# Shaping a nanobody against a DUF2513 domain-containing protein

Target, a DUF2513 domain-containing protein: MQNIELFDLYVGKVLTKLYESFPIKCEIYYKSDFLEVDENIMRGTLIWLKDSEFIKYDAIMPNSDLVTGAILSLKGLELLKQKPKTFQKSLGESLKVLANKGLDSAISKISNDILSYSYIFFSKLG

Starting nanobody, numbered sequentially: DVQLVESGGGLVQAGGSLRLSCAASGFTFSDYFMYWGRQAPGKGREWVSGITRYLGLEAYASSVKGRFTISRDNAKNTLYLQMNNLKPEDTALYYCARGPPYSYRLFGEGYAHWGQGTQVTVSS

Co-folded model of the target and the binder:
């Protein structure tokens, strides 16, 4: 799987976990919680998500798979609460269903759309 | 060769409706974020509406939200824009555009591939 496809997948997995725990800050043990992750891509994904203001966290621990104080930002929560016209569920609920079924390809595709939509949604285009 | 051919423009009275179509060829249509832009005489290009490739998530410029509806038919390789309650301010050349393969890279129009456009003129 290419780096960008893994990025999309890991975005979906992180957002799902934080959607499920919101508003409670959580500890992410990304090797246990997500299993079989590429550590460099996962750490890059977490940094990108925070820098892009989709999530907040206190620290990514340098010598473990622990991320402390993780929570959705306002931007991340607003995005995941969106409900497309043709869907019965919000984006966050849809990711949760796919994550519970282990449908990684579908998670990756939905995450790609979510990120595309977020650029439009938050760019003051409407 | 990538081609986007817009149609459905014309002259319409304020309050009227038009439906634009964009026939796409030369690429796998379902793999791309698609959008509509417009350019009024003497003005810069304006992004109007976009639709994502997997879920069909729709986004709209604030000036058209609630009046315009974007859609796509991947089986027909066609993008649509339903324009209702048209206003004179909507007068412009309307063009469809193909976004980059990864849709979160929707940066500037310098990368997008677009068609020649179809004229929409709304009279008072």
């Amino acid at each position: 799987m290419q780096n960008i496809e893994l990025f999309d997948l890991y975005v979906g997995k992180v957002l799902t976990k934080l959607y499920e725990s919101f508003p409670i800050k959580c500890e992410i043990y990304y090797k246990s919680d997500f299993l079989e992750v590429d550590e460099n891509i996962m750490r890059g994904t977490l940094i990108w998500l925070k820098d892009s203001e989709f999530i907040k966290y206190d620290a990514i621990m340098p010598n473990s798979d622990l991320v402390t104080g993780a929570i959705l930002s306002l931007k991340g929560l607003e995005l995941l609460k969106q409900k497309p016209k043709t869907f019965q569920k919000s984006l966050g609920e849809s990711l949760k269903v796919l994550a519970n079924k282990g449908l990684d390809s579908a998670i990756s595709k939905i995450s790609n759309d979510i990120l595309s939509y977020s650029y439009i949604f938050f760019s003051k285009l409407g | 060769d990538v081609q986007l051919v817009e149609s459905g423009g014309g002259l319409v009275q304020a309050g009227g409706s038009l439906r634009l179509s964009c026939a796409a060829s030369g690429f796998t249509f379902s793999d791309y974020f698609m959008y509509w832009g417009r350019q009024a005489p003497g003005k810069g290009r304006e992004w109007v509406s976009g639709i994502t490739r997997y879920l069909g998530l729709e986004a709209y410029a604030s000036s058209v939200k609630g009046r315009f509806t974007i859609s796509r038919d991947n089986a027909k390789n066609t993008l649509y824009l339903q324009m209702n309650n048209l206003k004179p301010e909507d007068t412009a050349l309307y063009y469809c555009a193909r976004g980059p393969p990864y849709s979160y890279r929707l940066f500037g129009e310098g990368y997008a591939h677009w068609g020649q456009g179809t004229q929409v003129t709304v009279s008072s």

All structures and changes in binding described here are computed predictions, not laboratory measurements.

## Candidate 1

Isoleucine in place of Leu55, in the nanobody's CDR2 loop, is predicted to strengthen binding. Both residues rest against target Phe87, Ile110 and Asp113, with a backbone hydrogen bond to Asp113. The partners are unchanged, so isoleucine's branching may simply fit this largely hydrophobic patch better. This candidate becomes the parent sequence.

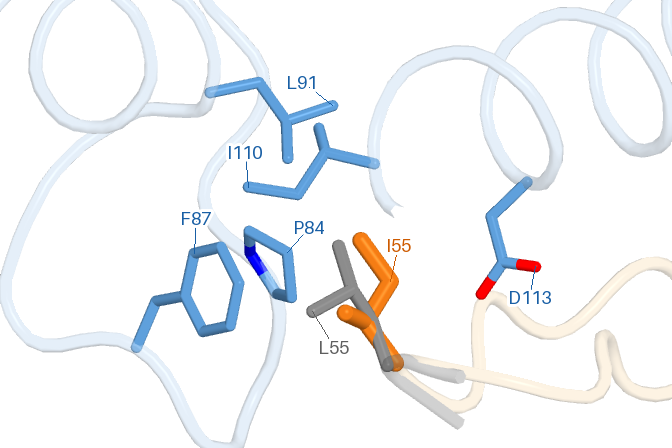
Isoleucine (orange) in place of Leu55 (gray), with target Phe87, Ile110 and Asp113 (blue). Throughout, dashed lines are the polar contacts of just the one model drawn; a bond that most other predictions lack is treated as absent in the text.

## Candidate 2

Arginine in place of Thr52 in CDR2, with valine in place of Glu109 in CDR3, gives a far poorer predicted binder. Thr52 hydrogen-bonds to target Asp113 and lies against Tyr117, whereas Glu109 only grazes the target. No reliable complex emerges, possibly because arginine is too long for threonine's niche. Neither mutation is kept.

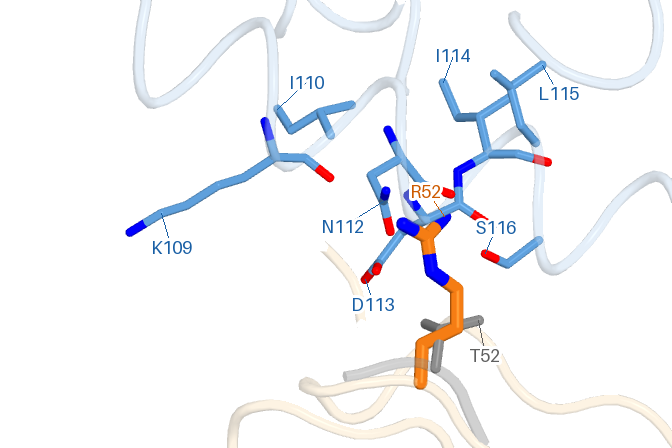
Arginine in place of Thr52, overlaid on the parent's pose, near target Asp113 and Ser116.

## Candidate 3

Lysine in place of Phe107 in CDR3 leaves predicted binding about the same. Neither side chain touches the target consistently, which probably explains the tolerance. The parent sequence stands.

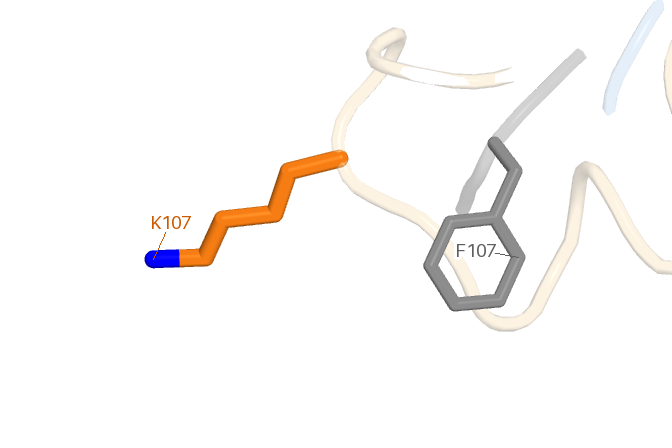
Lysine in place of Phe107, with the parent overlaid on the new pose.

## Candidate 4

With isoleucine in place of Leu57 in CDR2 and tryptophan in place of Arg105 in CDR3, the nanobody is a better predicted binder. Position 57 keeps target Asp113 and Tyr117 but trades Pro84 for hydrophobic Phe87, Leu91 and Ile114. Trp105 meets target Trp48, whereas arginine has no steady partner.

Binder Arg53, Glu58 and Thr69 also gain hydrogen bonds, although Glu58 loses its salt bridge to target Lys85. Either mutation could help by burying nonpolar surface, and both enter the parent sequence.

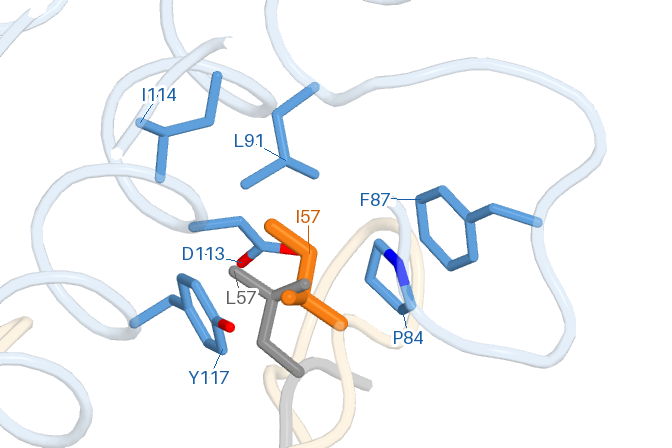
Isoleucine in place of Leu57, among target Phe87, Leu91, Ile114 and Tyr117.

## Candidate 5

Alanine in place of Ile57, with leucine in place of Tyr104 in CDR3, is predicted to weaken binding sharply. In the parent, Tyr104 contacts target Phe7, Asn112 and Leu115, while Ile57 fills the hydrophobic patch. Alanine may be too small for that role, but the candidate cannot be placed reliably and the two effects are inseparable. Both mutations are dropped.

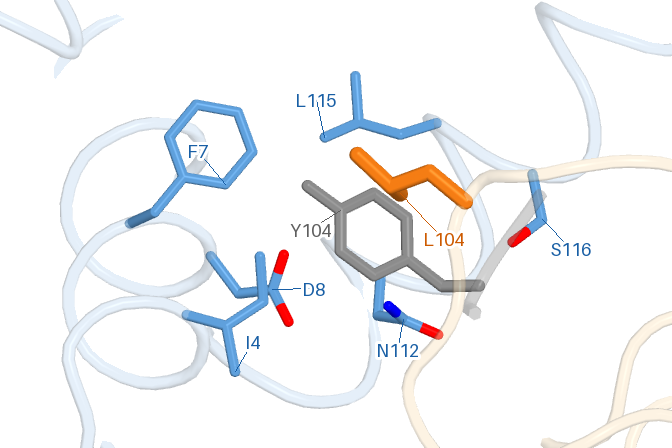
Leucine in place of Tyr104, near target Phe7, Asn112 and Leu115.

## Candidate 6

Leucine in place of both Ile55 and Ile57 makes a poorer predicted binder. Position 55 keeps its partners, but position 57 returns to target Pro84 and gives up Phe87, Leu91 and Ile114. Hydrogen bonds to target Lys85 and Thr86 also disappear. Leucine and isoleucine are isomers, so side-chain shape is the likely cause. The isoleucines stay.

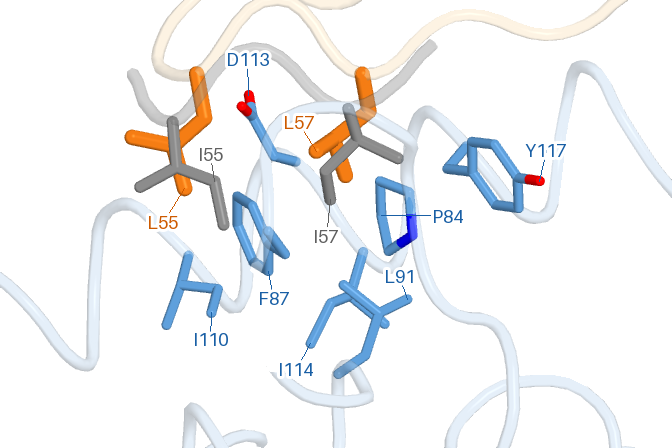
Leucine in place of Ile55 and Ile57, with target Pro84, Phe87, Ile110 and Ile114.

## Candidate 7

Predicted binding weakens greatly with valine in place of Ile57 and methionine in place of Tyr104. Valine offers one carbon fewer to the patch around target Ile114, and methionine removes the ring beside target Phe7. With no trustworthy structure, the contacts cannot say which matters. The parent sequence is retained.

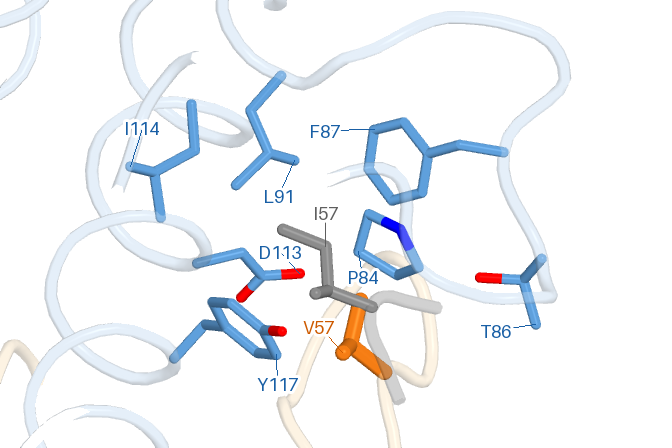
Valine in place of Ile57, near target Phe87, Leu91, Ile114 and Tyr117.

## Candidate 8

Serine in place of Arg53 and valine in place of Tyr54, both in CDR2, yield a much poorer predicted binder. Both original residues make backbone hydrogen bonds to target Asp113, and Tyr54 also lies along Lys109 and Asn112. The mutations may remove contact surface or distort the loop, though the new binding mode is uncertain. Neither is carried forward.

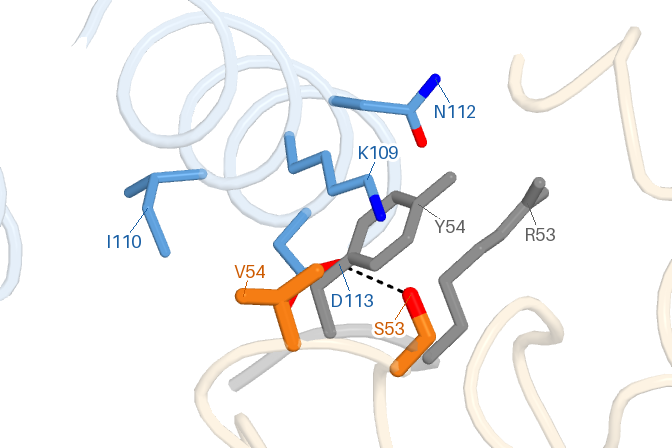
Serine in place of Arg53 and valine in place of Tyr54, near target Lys109, Asn112 and Asp113.

## Candidate 9

Leucine in place of Ile55 and arginine in place of Trp105 make little difference to predicted binding. The nanobody shifts, and position 105 exchanges target Trp48 for Tyr119 and a hydrogen bond to Ser116. Leu55 still meets target Phe87 and Ile110. Binder Ile57 loses target Leu91 and Ile114, while binder Tyr102 gains Asp8 and Asn112, so gains and losses may cancel. The parent sequence is unchanged.

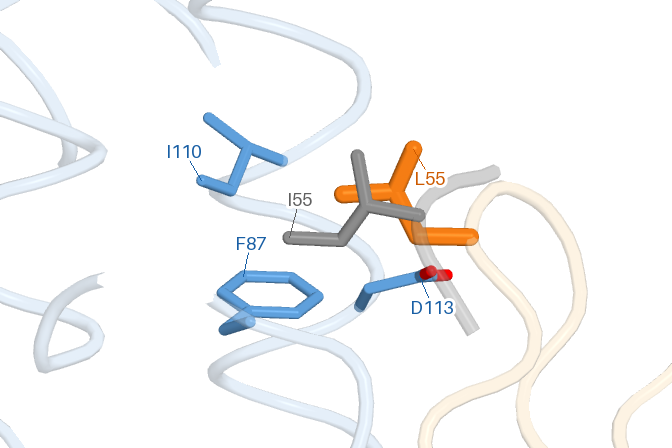
Leucine in place of Ile55, beside target Phe87, Ile110 and Asp113.

## Candidate 10

Aspartate in place of Tyr35 in CDR1, with histidine in place of Tyr54, gives a comparable predicted binder. Position 35 loses only a glancing touch on target Ile120. His54 preserves tyrosine's contacts with target Lys109, Asn112 and Asp113, suggesting that another flat ring can serve here. Neither mutation is adopted.

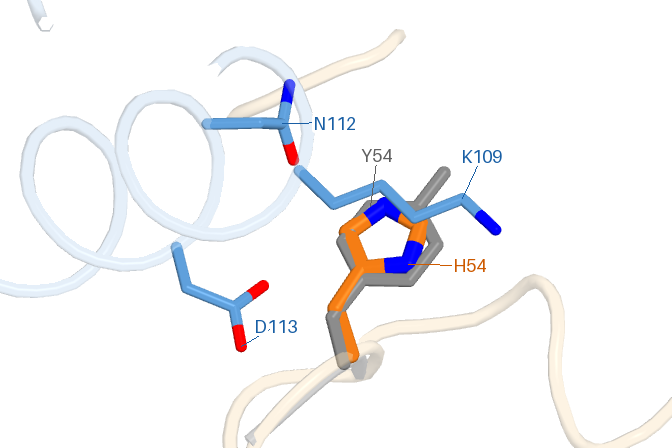
Histidine in place of Tyr54, beside target Lys109, Asn112 and Asp113.

## Candidate 11

Arginine in place of Tyr104 and lysine in place of Phe107 are together predicted to strengthen binding. Neither new residue holds a lasting contact, and tyrosine's are lost, so direct interactions do not explain the result. The benefit may come from a shift in the nanobody that brings its Tyr102 against target Asp8 and Asn112, and its Ile57 against target Pro84. Both mutations join the parent sequence.

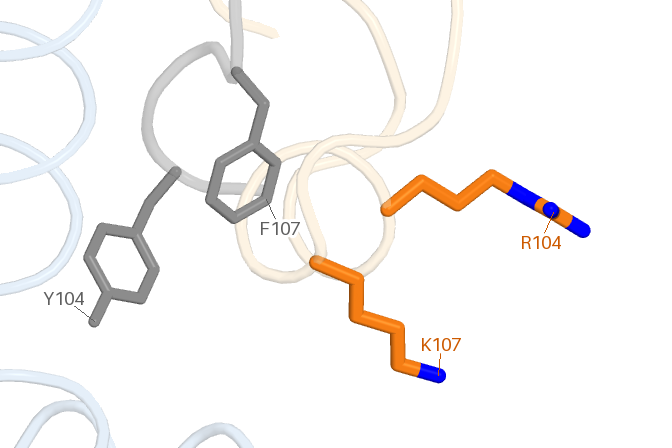
Arginine in place of Tyr104 and lysine in place of Phe107, with the parent overlaid on the new pose.

## Candidate 12

Glutamine in place of Phe33 in CDR1, with arginine in place of Trp105, is predicted to weaken binding. In the current parent, Phe33 covers target Ile120, and Trp105 lies against target Leu115 and Tyr119. In the shifted complex, Gln33 merely brushes target Ser116 and Arg105 finds no stable partner. Lost hydrophobic contact is a plausible cause, and both aromatic residues stay.

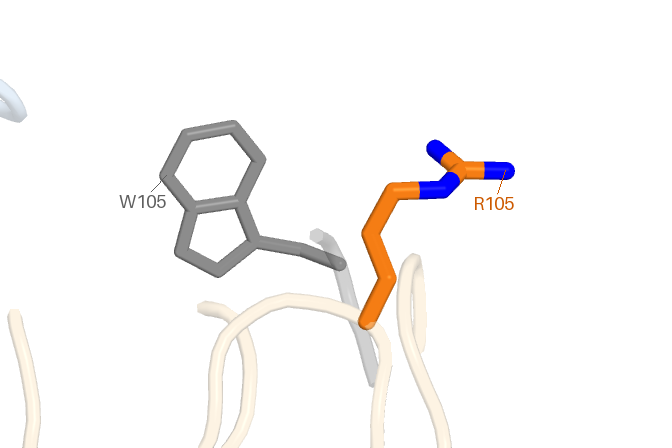
Arginine in place of Trp105, with the parent overlaid on the new pose.

## Candidate 13

With arginine in place of Tyr54 and methionine in place of Leu106 in CDR3, the candidate is a far poorer predicted binder. Arg54 keeps target Asp113 but loses Asn112 and Lys109, whose positive charge may repel it. Leu106 nestles against target Ile4, Phe7 and Trp48, whereas Met106 leaves this cluster and forms a backbone hydrogen bond to Tyr119. Binder Tyr102 also loses target Asp8. Either mutation could be responsible, and both are discarded.

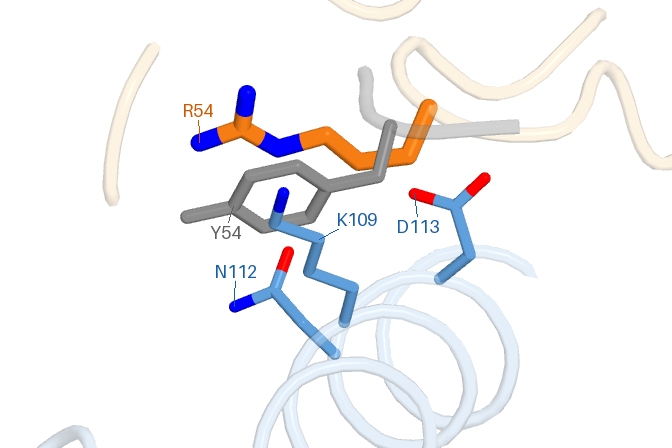
Arginine in place of Tyr54, near target Lys109, Asn112 and Asp113.

## Candidate 14

Proline in place of Phe33 is predicted to weaken binding severely. Contact with target Ile120 vanishes and the nanobody moves, its Arg104 taking over target Ile4 and Asp8 from Tyr102. The resulting salt bridge apparently cannot make up for the losses, and proline may also strain the backbone. Phe33 is retained.

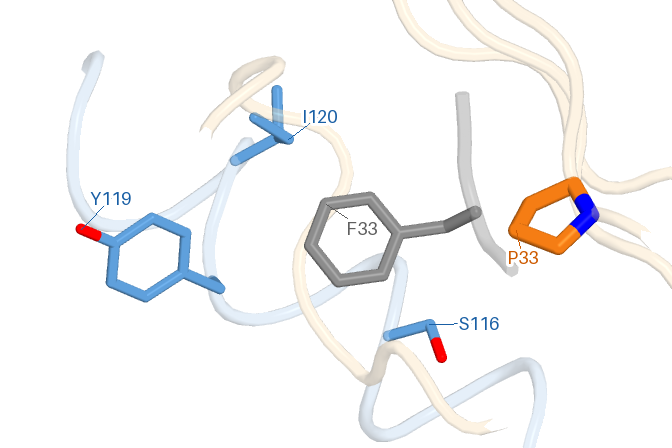
Proline in place of Phe33, near target Ser116, Tyr119 and Ile120.

## Candidate 15

Arginine in place of Gly56 in CDR2 produces a poorer predicted binder. Glycine skims target Thr86 and Asp113, and arginine only Asp113, so the contacts explain little. The loop may rely on glycine's backbone flexibility between the two isoleucines. The mutation is not kept.

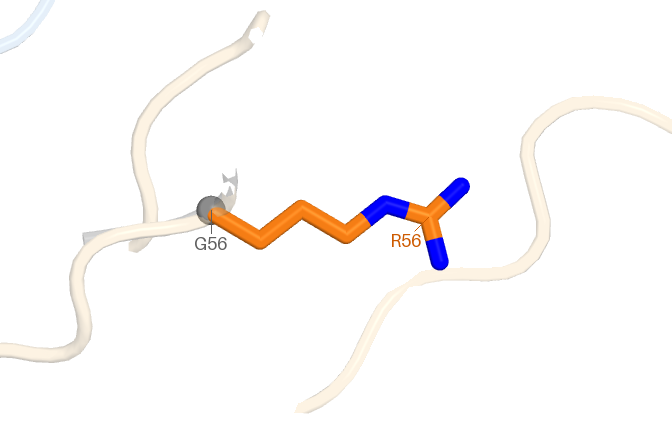
Arginine in place of Gly56.

## What the target favors

The best design overall is candidate 11: DVQLVESGGGLVQAGGSLRLSCAASGFTFSDYFMYWGRQAPGKGREWVSGITRYIGIEAYASSVKGRFTISRDNAKNTLYLQMNNLKPEDTALYYCARGPPYSRWLKGEGYAHWGQGTQVTVSS

It carries Ile55, Ile57, Arg104, Trp105 and Lys107 and is a far better predicted binder than the starting nanobody, with moderate confidence in its modelled interface.

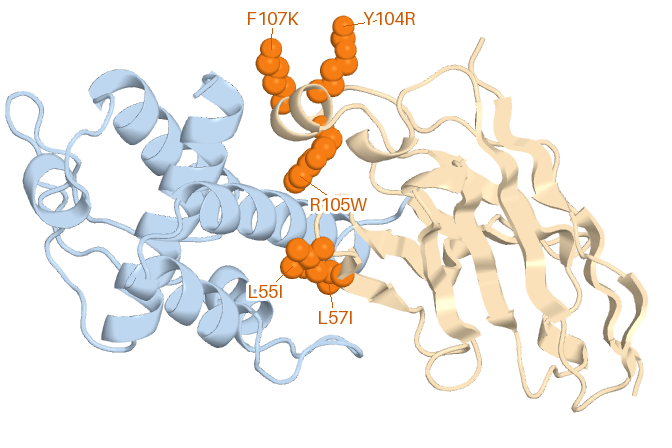
The final complex, with the target pale blue, the binder pale orange and the mutated side chains as orange spheres.

The predictions favor a CDR2 that grips the target helix at Asp113, through hydrogen bonds from Thr52 and the backbone of residues 53 to 55. Around this anchor, they favor a flat ring at binder position 54, glycine at 56, and isoleucines at 55 and 57 facing target Phe87, Ile110 and Ile114. Leucine at 55 is tolerated in one combination.

Hydrophobic side chains extend the interface: binder Phe33 on target Ile120, Trp105 on target Leu115 and Tyr119, and Leu106 on target Ile4, Phe7 and Trp48. Binder Tyr102 adds a hydrogen bond to target Asp8, while positions 104 and 107 accept positive charges without steady contact.

The predictions disfavor proline at binder position 33 and arginine at 56. On the less direct evidence of paired mutations, they also argue against arginine at 52, valine or arginine at 54, and smaller side chains at 57.